Sequence edits in a minibinder designed against the mercuric resistance operon regulatory protein

The target was the mercuric resistance operon regulatory protein from Bacillales.

Target sequence: MNGLTISQIAKASNVNIETVRYYEKRGLISEPPRTESGYRMFSEEVIQDIQFIKRAQDIGFTLEEIKTLVIASHNEDFHSEEIYEFAMNKIHEIEKKIHDFNHMKSLLGDLAAKCPGSGVPKDQCPIITNLSKGKIEDG

Starting minibinder sequence: DEAGDELQDFAEPLAEELAERAPNEFARRRLLDELLRRVREFARERGIDSEGGADMARVMYQDFVLEAARRQ

A model of the two together, with the target as the first chain:
Amino acid sequence: MNGLTISQIAKASNVNIETVRYYEKRGLISEPPRTESGYRMFSEEVIQDIQFIKRAQDIGFTLEEIKTLVIASHNEDFHSEEIYEFAMNKIHEIEKKIHDFNHMKSLLGDLAAKCPGSGVPKDQCPIITNLSKGKIEDG
Amino acid sequence: DEAGDELQDFAEPLAEELAERAPNEFARRRLLDELLRRVREFARERGIDSEGGADMARVMYQDFVLEAARRQ
């Protein structure tokens, strides 16, 4: 019986117990076997799965997409055409985000290069002026 | 447990509603703060770890925001 309690999983994964319970309910981690005394016994592999879930959500994966990837990662026969197409679509979305971030980086770099520097009133700095005109305003 | 289930049943539909109402990033941050405030209060009233509840709700909200964005 070499398993971890939900509290040990939460601590090792740096998430709260409620989050682990939610991942289990959503099917992102498997329902664990129980000891003879009824305690849940989580595999250490779950720690790595939770860390993956956190990283993938941060970069824009939905929980359903993450569920598909976690399930596929535990299946040695993971070569279905549907999963491949899913992965390629996600790679394309990520490439677009990288492109957009590079564009924003270049824009800010150009504005920073035109900033007069320290000691100048903020209304003379292009970074402040362009932000104040609502060029980034979302509504 | 039953208390954790009640917290999730409270938090999930609220997170979905607030994510759907957010038209931009500023609104998303403001509505997230509102969600977390309500979830912390609900958790405290039931003796549940309020920060644990808030962390769970943030996971829910982020997912609903992404789902809503994809419908555009």

None of these binders was made or assayed, and all structures and effects on binding are computed predictions.

The first mutant combined G4E and V59L. Binder Gly4, in helix 1, grazed the target's Glu18 and Arg21, while Val59, in helix 3, lay against target Tyr22 and hydrogen-bonded through its backbone to Gln57. The mutant was a far poorer predicted binder than the parent sequence. It could not be placed reliably on the target, and either larger side chain may have crowded the interface.

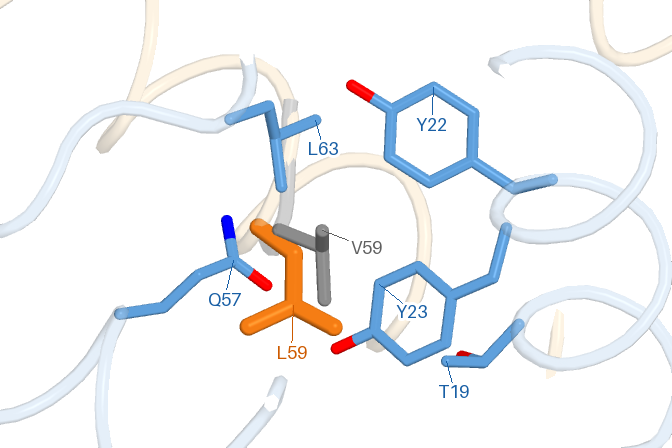
V59L near target Tyr22, Tyr23 and Gln57, with the old side chain in gray, the new one in orange and target residues in blue. Each close-up shows one of several predicted models, with close polar atoms joined by dashes; the text follows the consensus of the predictions, so the two can differ.

The next edits were Q8M, I48V and D63E. Binder Gln8 rested on target Tyr22 and hydrogen-bonded to Lys25, and the loop residue Ile48 brushed target Glu18. Asp63, in helix 3, formed a salt bridge with target Arg26, lay against Leu63 and hydrogen-bonded to its backbone. Together the edits were predicted to be harmful. Met8 packed against the target's Arg21, Tyr22 and Lys25, and Val48 against Glu18. Glu63 kept the aspartate's interactions and reached target Thr62, which binder Glu67 no longer packed against. These contacts did not readily explain the decline.

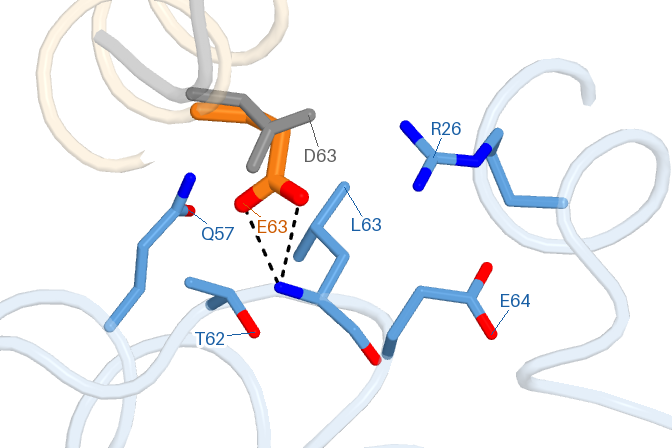
D63E beside target Arg26, Thr62 and Leu63.

V59F and Q62H altered helix 3, where binder Val59 sat on target Tyr22 and Gln62 on target Gln57. The pair was predicted to destabilize the complex severely. No dependable binding mode emerged, possibly because rigid rings did not fit where the helix approached the target closely.

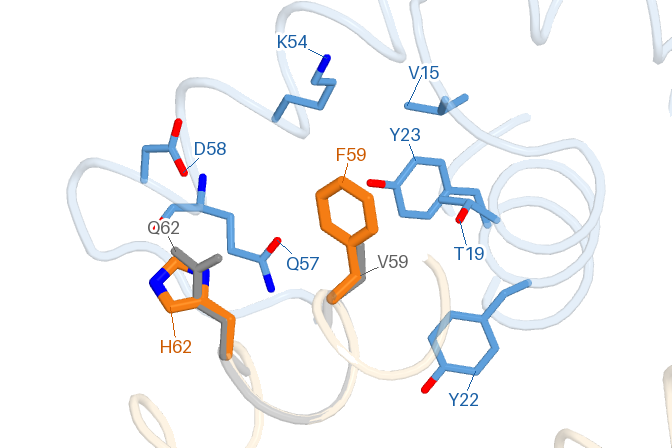
V59F and Q62H near target Tyr22, Gln57 and Asp58.

Another mutant carried G4A, E51D and D63E. Binder Gly4 lay at the fringe of target Glu18 and Arg21, Glu51 just reached target Asn16, and Asp63 bridged to target Arg26. The result was a much poorer predicted binder, with no well-defined placement. Since D63E had been compatible with docking earlier, the longer acid alone was unlikely to account for the whole loss.

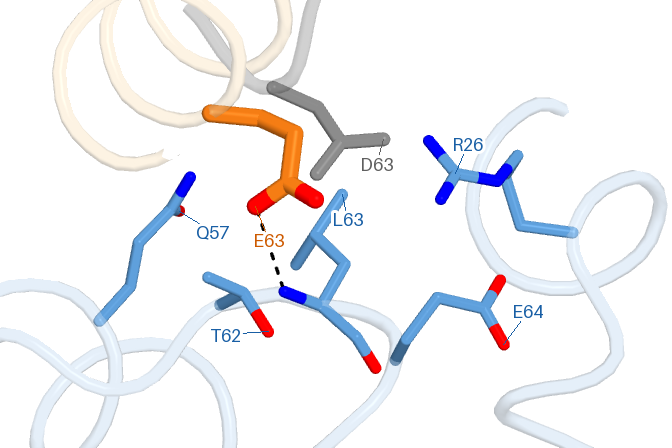
D63E with target Arg26, Gln57 and Leu63.

G53A and D63K replaced a binder glycine in helix 3 that skimmed target Glu18 and the aspartate paired with target Arg26. These edits were predicted to be very harmful, and the model found no convincing complex. Lysine would set a positive charge beside the arginine, a plausible cause, although the alanine's effect was not separated.

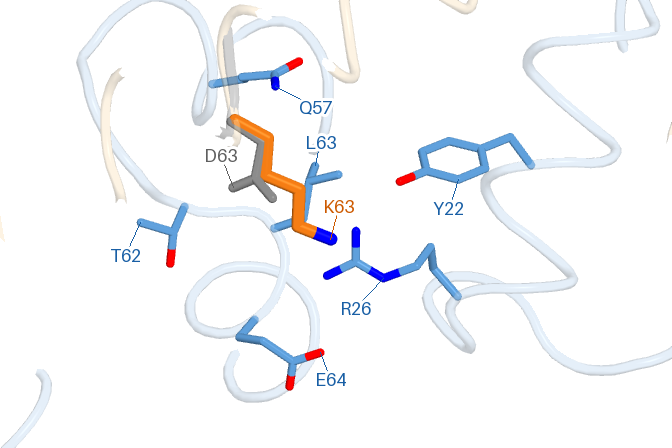
D63K near target Arg26 and Leu63, with the mutant overlaid on the parent's pose.

E51Q, G53P and L66E all fell in helix 3. Binder Glu51 and Gly53 made glancing contact with target Asn16 and Glu18, respectively, and Leu66 covered target Gly60. The combination was predicted to destabilize the complex greatly, and its docking was uncertain. Proline may have distorted the helix, while glutamate would put a charge where a nonpolar side chain had met the target's loop.

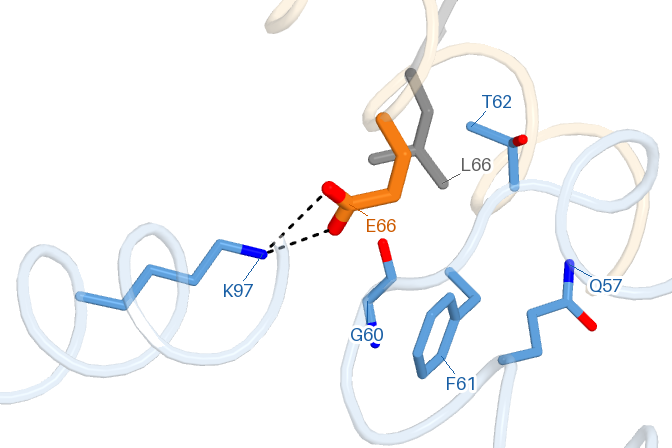
L66E near target Gly60, Phe61 and Thr62.

F64H and E67Q lay farther along helix 3. Binder Phe64 had no persistent contact with the target, and Glu67 leaned on target Thr62. This mutant was a better predicted binder and became the parent sequence. His64 also stayed clear of the target, Gln67 only grazed Thr62, and binder Glu12 gained a salt bridge with target Arg26. Removing an acid near the target's Glu64 and Glu65 may have helped, but neither edit was examined alone.

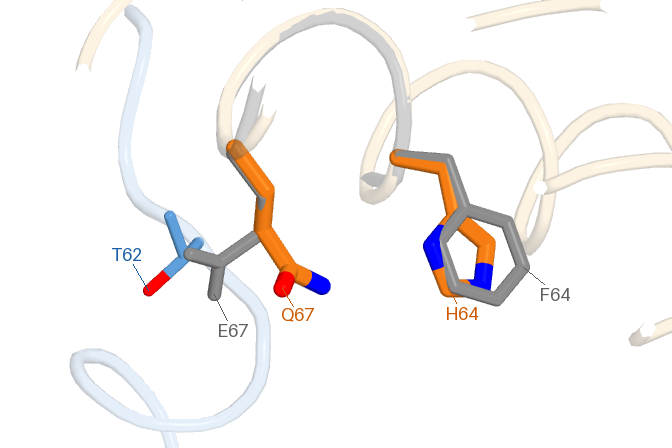
E67Q and F64H, shown with target Thr62.

G52Q, Q62N and D63F were then applied to the new parent. Binder Gly52 brushed target Asn16 and Glu18, Gln62 packed against target Gln57 and hydrogen-bonded to its backbone, and Asp63 engaged target Arg26 and Leu63. The edits were predicted to be highly harmful, leaving no credible pose. Phenylalanine could make neither the aspartate's salt bridge nor its side-chain hydrogen bond, and asparagine may have been too short to replace the glutamine.

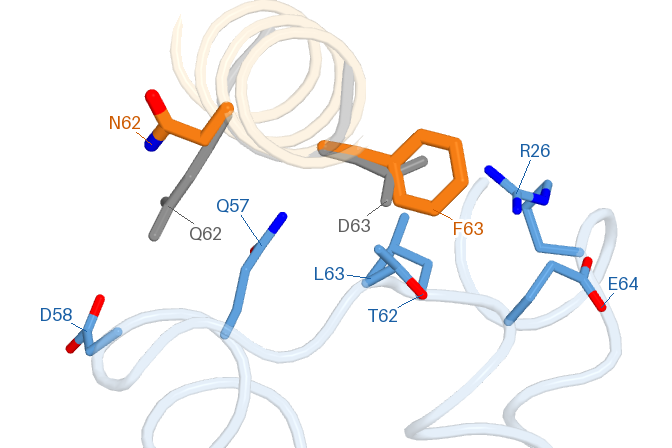
D63F and Q62N near target Arg26, Gln57 and Leu63, with the mutant overlaid on the parent's pose.

Q62N, D63E and L66F changed the binder residues that met target Gln57, Arg26 with Leu63, and Gly60, respectively. The mutant was a far poorer predicted binder, and its position on the target was unresolved. Although each edit preserved its residue's general chemistry, the changes in length and shape may together have spoiled a close fit.

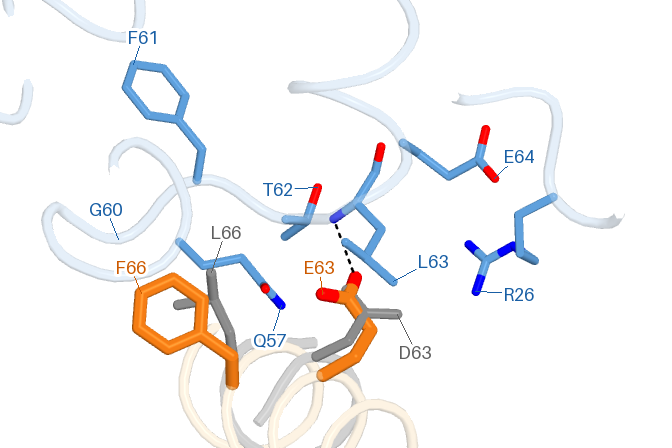
D63E and L66F near target Arg26, Gly60 and Leu63.

The following mutant contained D9W, M60I and L66Q. Binder Asp9, in helix 1, formed a salt bridge with target Lys25, while Met60 and Leu66 packed against target Tyr22 and Gly60. The set was predicted to destabilize the complex. Ile60 retained Tyr22, Gln66 spread across target Gly60, Phe61 and Thr62, and binder Asp55 and Met56 gained hydrogen bonds around target Asn16 and Thr19. However, Trp9 found no lasting partner, and the bridge from binder Glu12 to target Arg26 disappeared. The lost charge pairs may have outweighed the new contacts.

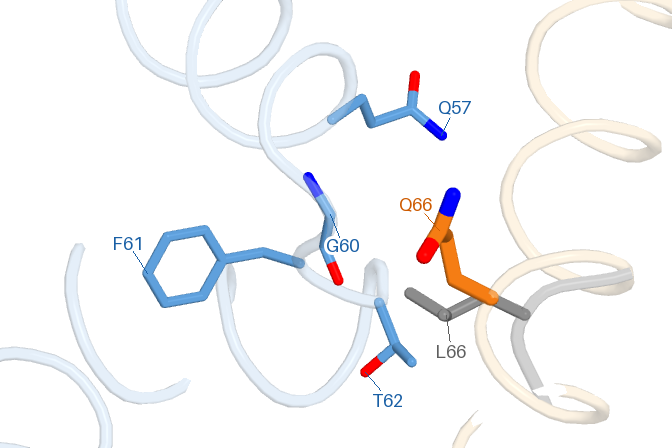
L66Q beside target Gly60, Phe61 and Thr62.

E51Q was next paired with R70Y. Binder Glu51 was marginally in contact with target Asn16. Arg70, near the end of helix 3, hydrogen-bonded to the backbone of target Gly60 and formed a salt bridge with Glu65, but also lay close to the positive Lys90. A poorer predicted binder resulted. Gln51 remained peripheral and Tyr70 made no stable contact, so the arginine's polar interactions were probably lost without compensation.

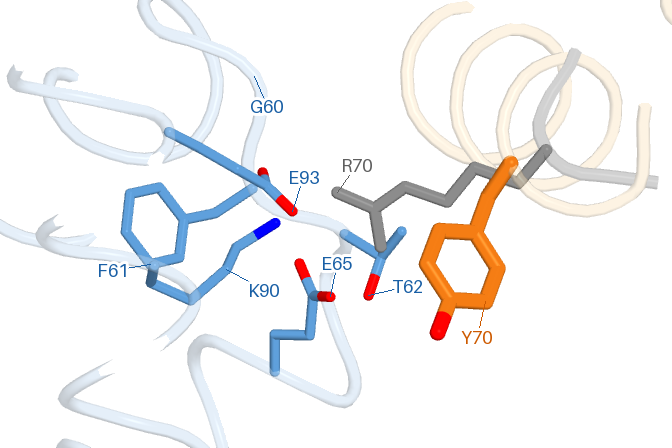
R70Y near target Gly60, Glu65 and Lys90.

Q8M, S50P and R70Q were introduced together. Binder Gln8 contacted target Tyr22 and Lys25, Ser50 began helix 3 without a steady target contact, and Arg70 bound target Gly60 and Glu65 close to Lys90. The edits were predicted to stabilize the complex, and this mutant became the parent sequence. Met8 lay across target Arg21, Tyr22 and Lys25, whose ring and aliphatic stems suit a flexible nonpolar partner. Gln70 hydrogen-bonded to Glu65, plausibly preserving a link while avoiding repulsion from Lys90. Pro50 stayed off the target but may have steadied the start of the helix. No edit could be credited alone, and Q8M had also appeared in a poorer mutant.

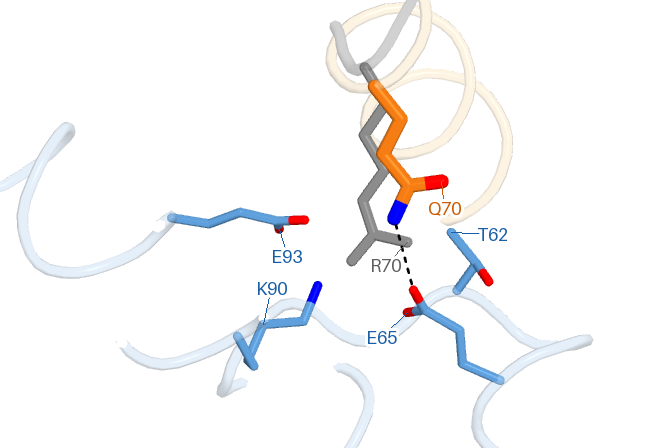
R70Q near target Glu65, Lys90 and Glu93, with the previous binder overlaid on the new pose.

P13S, E25P and D49N followed. Binder Pro13 in helix 1 and Glu25 in helix 2 had no sustained target contacts, and the loop residue Asp49 skirted target Asn16 and Glu18. These edits were predicted to be harmless but of no clear benefit, and the parent sequence was retained. The new residues remained equally peripheral, which probably explained the tolerance, although binder Asp55 gained a hydrogen bond to target Asn16.

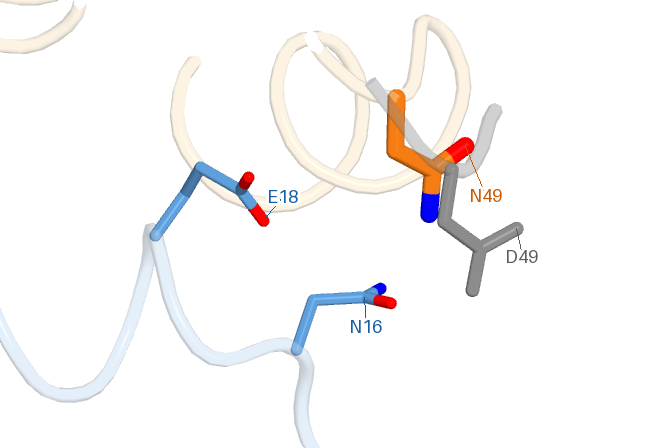
D49N beside target Asn16 and Glu18.

A further mutant combined D1E, M56S and Q70S. Binder Asp1 only just reached target Arg21, Met56 in helix 3 packed against target Glu18 and Tyr22, and Gln70 hydrogen-bonded to target Glu65. The combination was predicted to be very harmful. Glu1 behaved like the aspartate, but Ser56 kept only Glu18, and Ser70 merely brushed target Thr62. Both serines were apparently too short, giving up the Tyr22 packing and the Glu65 bond.

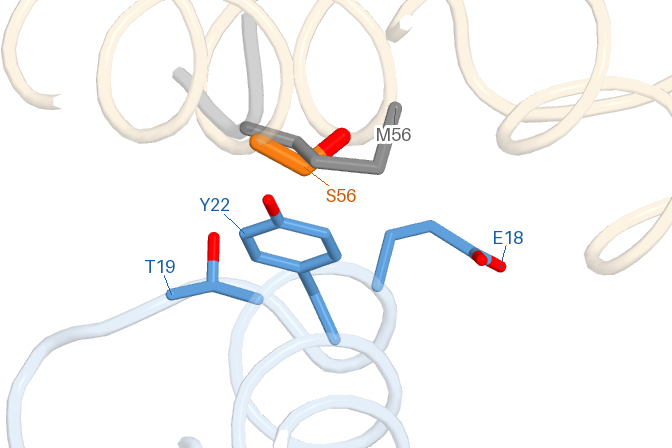
M56S near target Glu18, Thr19 and Tyr22.

V59L, L66F and Q70E changed the binder residues facing target Tyr22 and Gln57, Gly60, and Glu65, respectively. This was a much poorer predicted binder. Leu59 packed against target Thr19 and Tyr23 in place of Tyr22, and both it and binder Gln62 lost their links to target Gln57. Phe66 still covered Gly60, whereas Glu70 sat near the target's acidic Glu65 and Glu93. A displaced helix and charge repulsion may both have contributed.

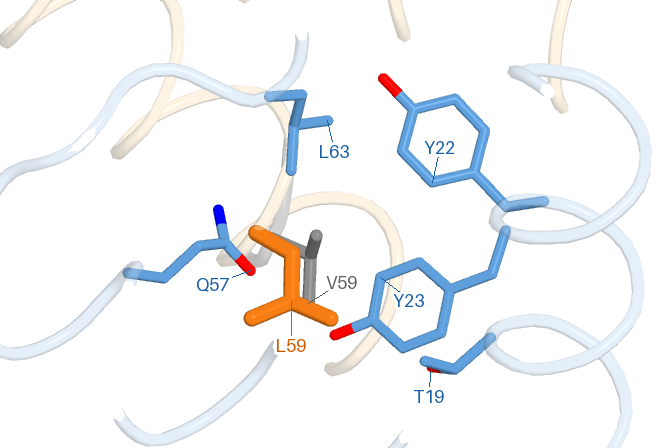
V59L among target Thr19, Tyr22, Tyr23 and Gln57.

In the mutant with V59P, D63N and Q70R, the replaced binder residues were the valine on target Tyr22, the aspartate on target Arg26 and Leu63, and the glutamine on target Glu65. Severe destabilization of the complex was predicted, with no trustworthy pose. Proline probably disrupted the middle of helix 3, and asparagine lacked the charge to pair with Arg26. Arg70 had been accommodated in earlier parents and was a less likely main cause.

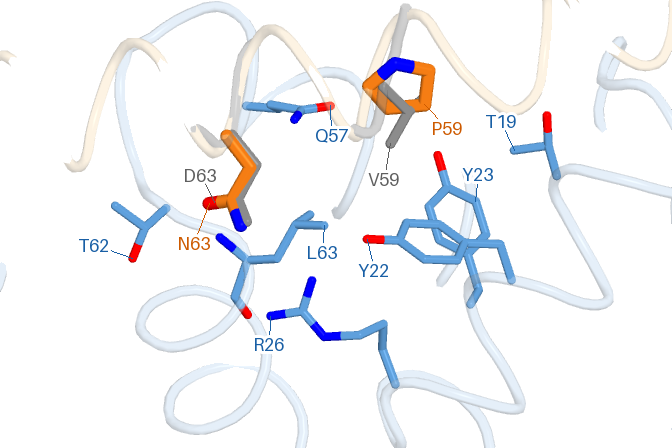
V59P and D63N near target Tyr22, Arg26 and Leu63, with the mutant overlaid on the parent's pose.

V59Y and Q70E replaced binder Val59, which contacted target Tyr22 and Gln57, and Gln70, which bonded to target Glu65. The pair was predicted to be strongly harmful. Tyr59 kept the backbone bond to Gln57 but left Tyr22 for target Thr19 and Lys54, and Glu70 faced the like charge of Glu65. Binder Asp55 and Met56 gained contacts with target Thr19, and Gln62 with target Asp58, but these apparently did not offset the altered packing and repulsion.

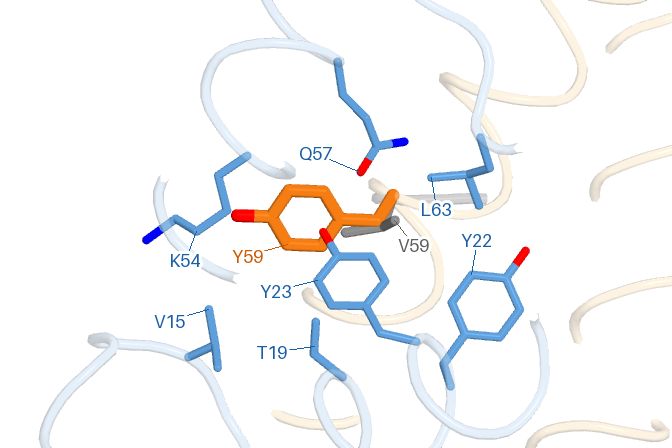
V59Y near target Thr19, Tyr22, Lys54 and Gln57.

The best design carried Q8M, S50P, F64H, E67Q and R70Q. It was a far better predicted binder than the starting sequence, and its interface was modelled with confidence.

Final sequence: DEAGDELMDFAEPLAEELAERAPNEFARRRLLDELLRRVREFARERGIDPEGGADMARVMYQDHVLQAAQRQ

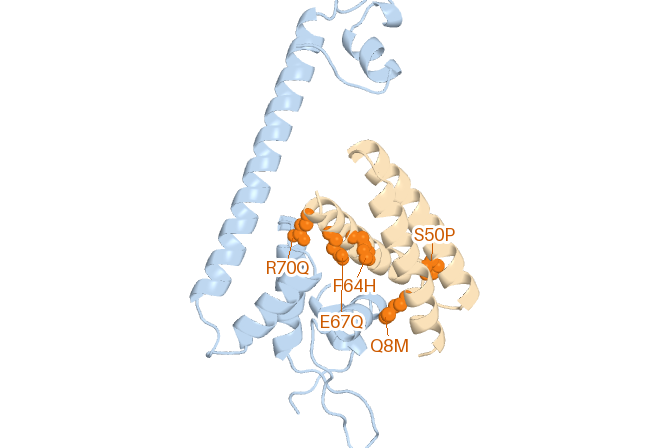
The final complex, with the target in pale blue, the binder in pale orange and side chains that differ from the start as orange spheres.

Overall, the predictions favored nonpolar packing around target Tyr22, supplied by binder Met8, Met56, Val59 and Met60, with nearby acids to meet the target's basic residues: binder Asp5 for Arg21, Asp9 for Lys25, and Glu12 and Asp63 for Arg26. Along helix 3 they favored a compact valine at position 59, glutamine at 62 against target Gln57, a short acid at 63 that also bonded to the backbone of target Leu63, and leucine at 66 over target Gly60. Neutral glutamines suited positions 67 and 70, the latter reaching target Glu65 without bringing a charge near Lys90 or Glu93. The predictions disfavored larger residues at 59, any tested replacement of Asp63, serine at 56, tyrosine, serine or glutamate at 70, and proline within helix 3 beyond its start. Because every mutant carried several edits, these preferences remain inferences from combinations.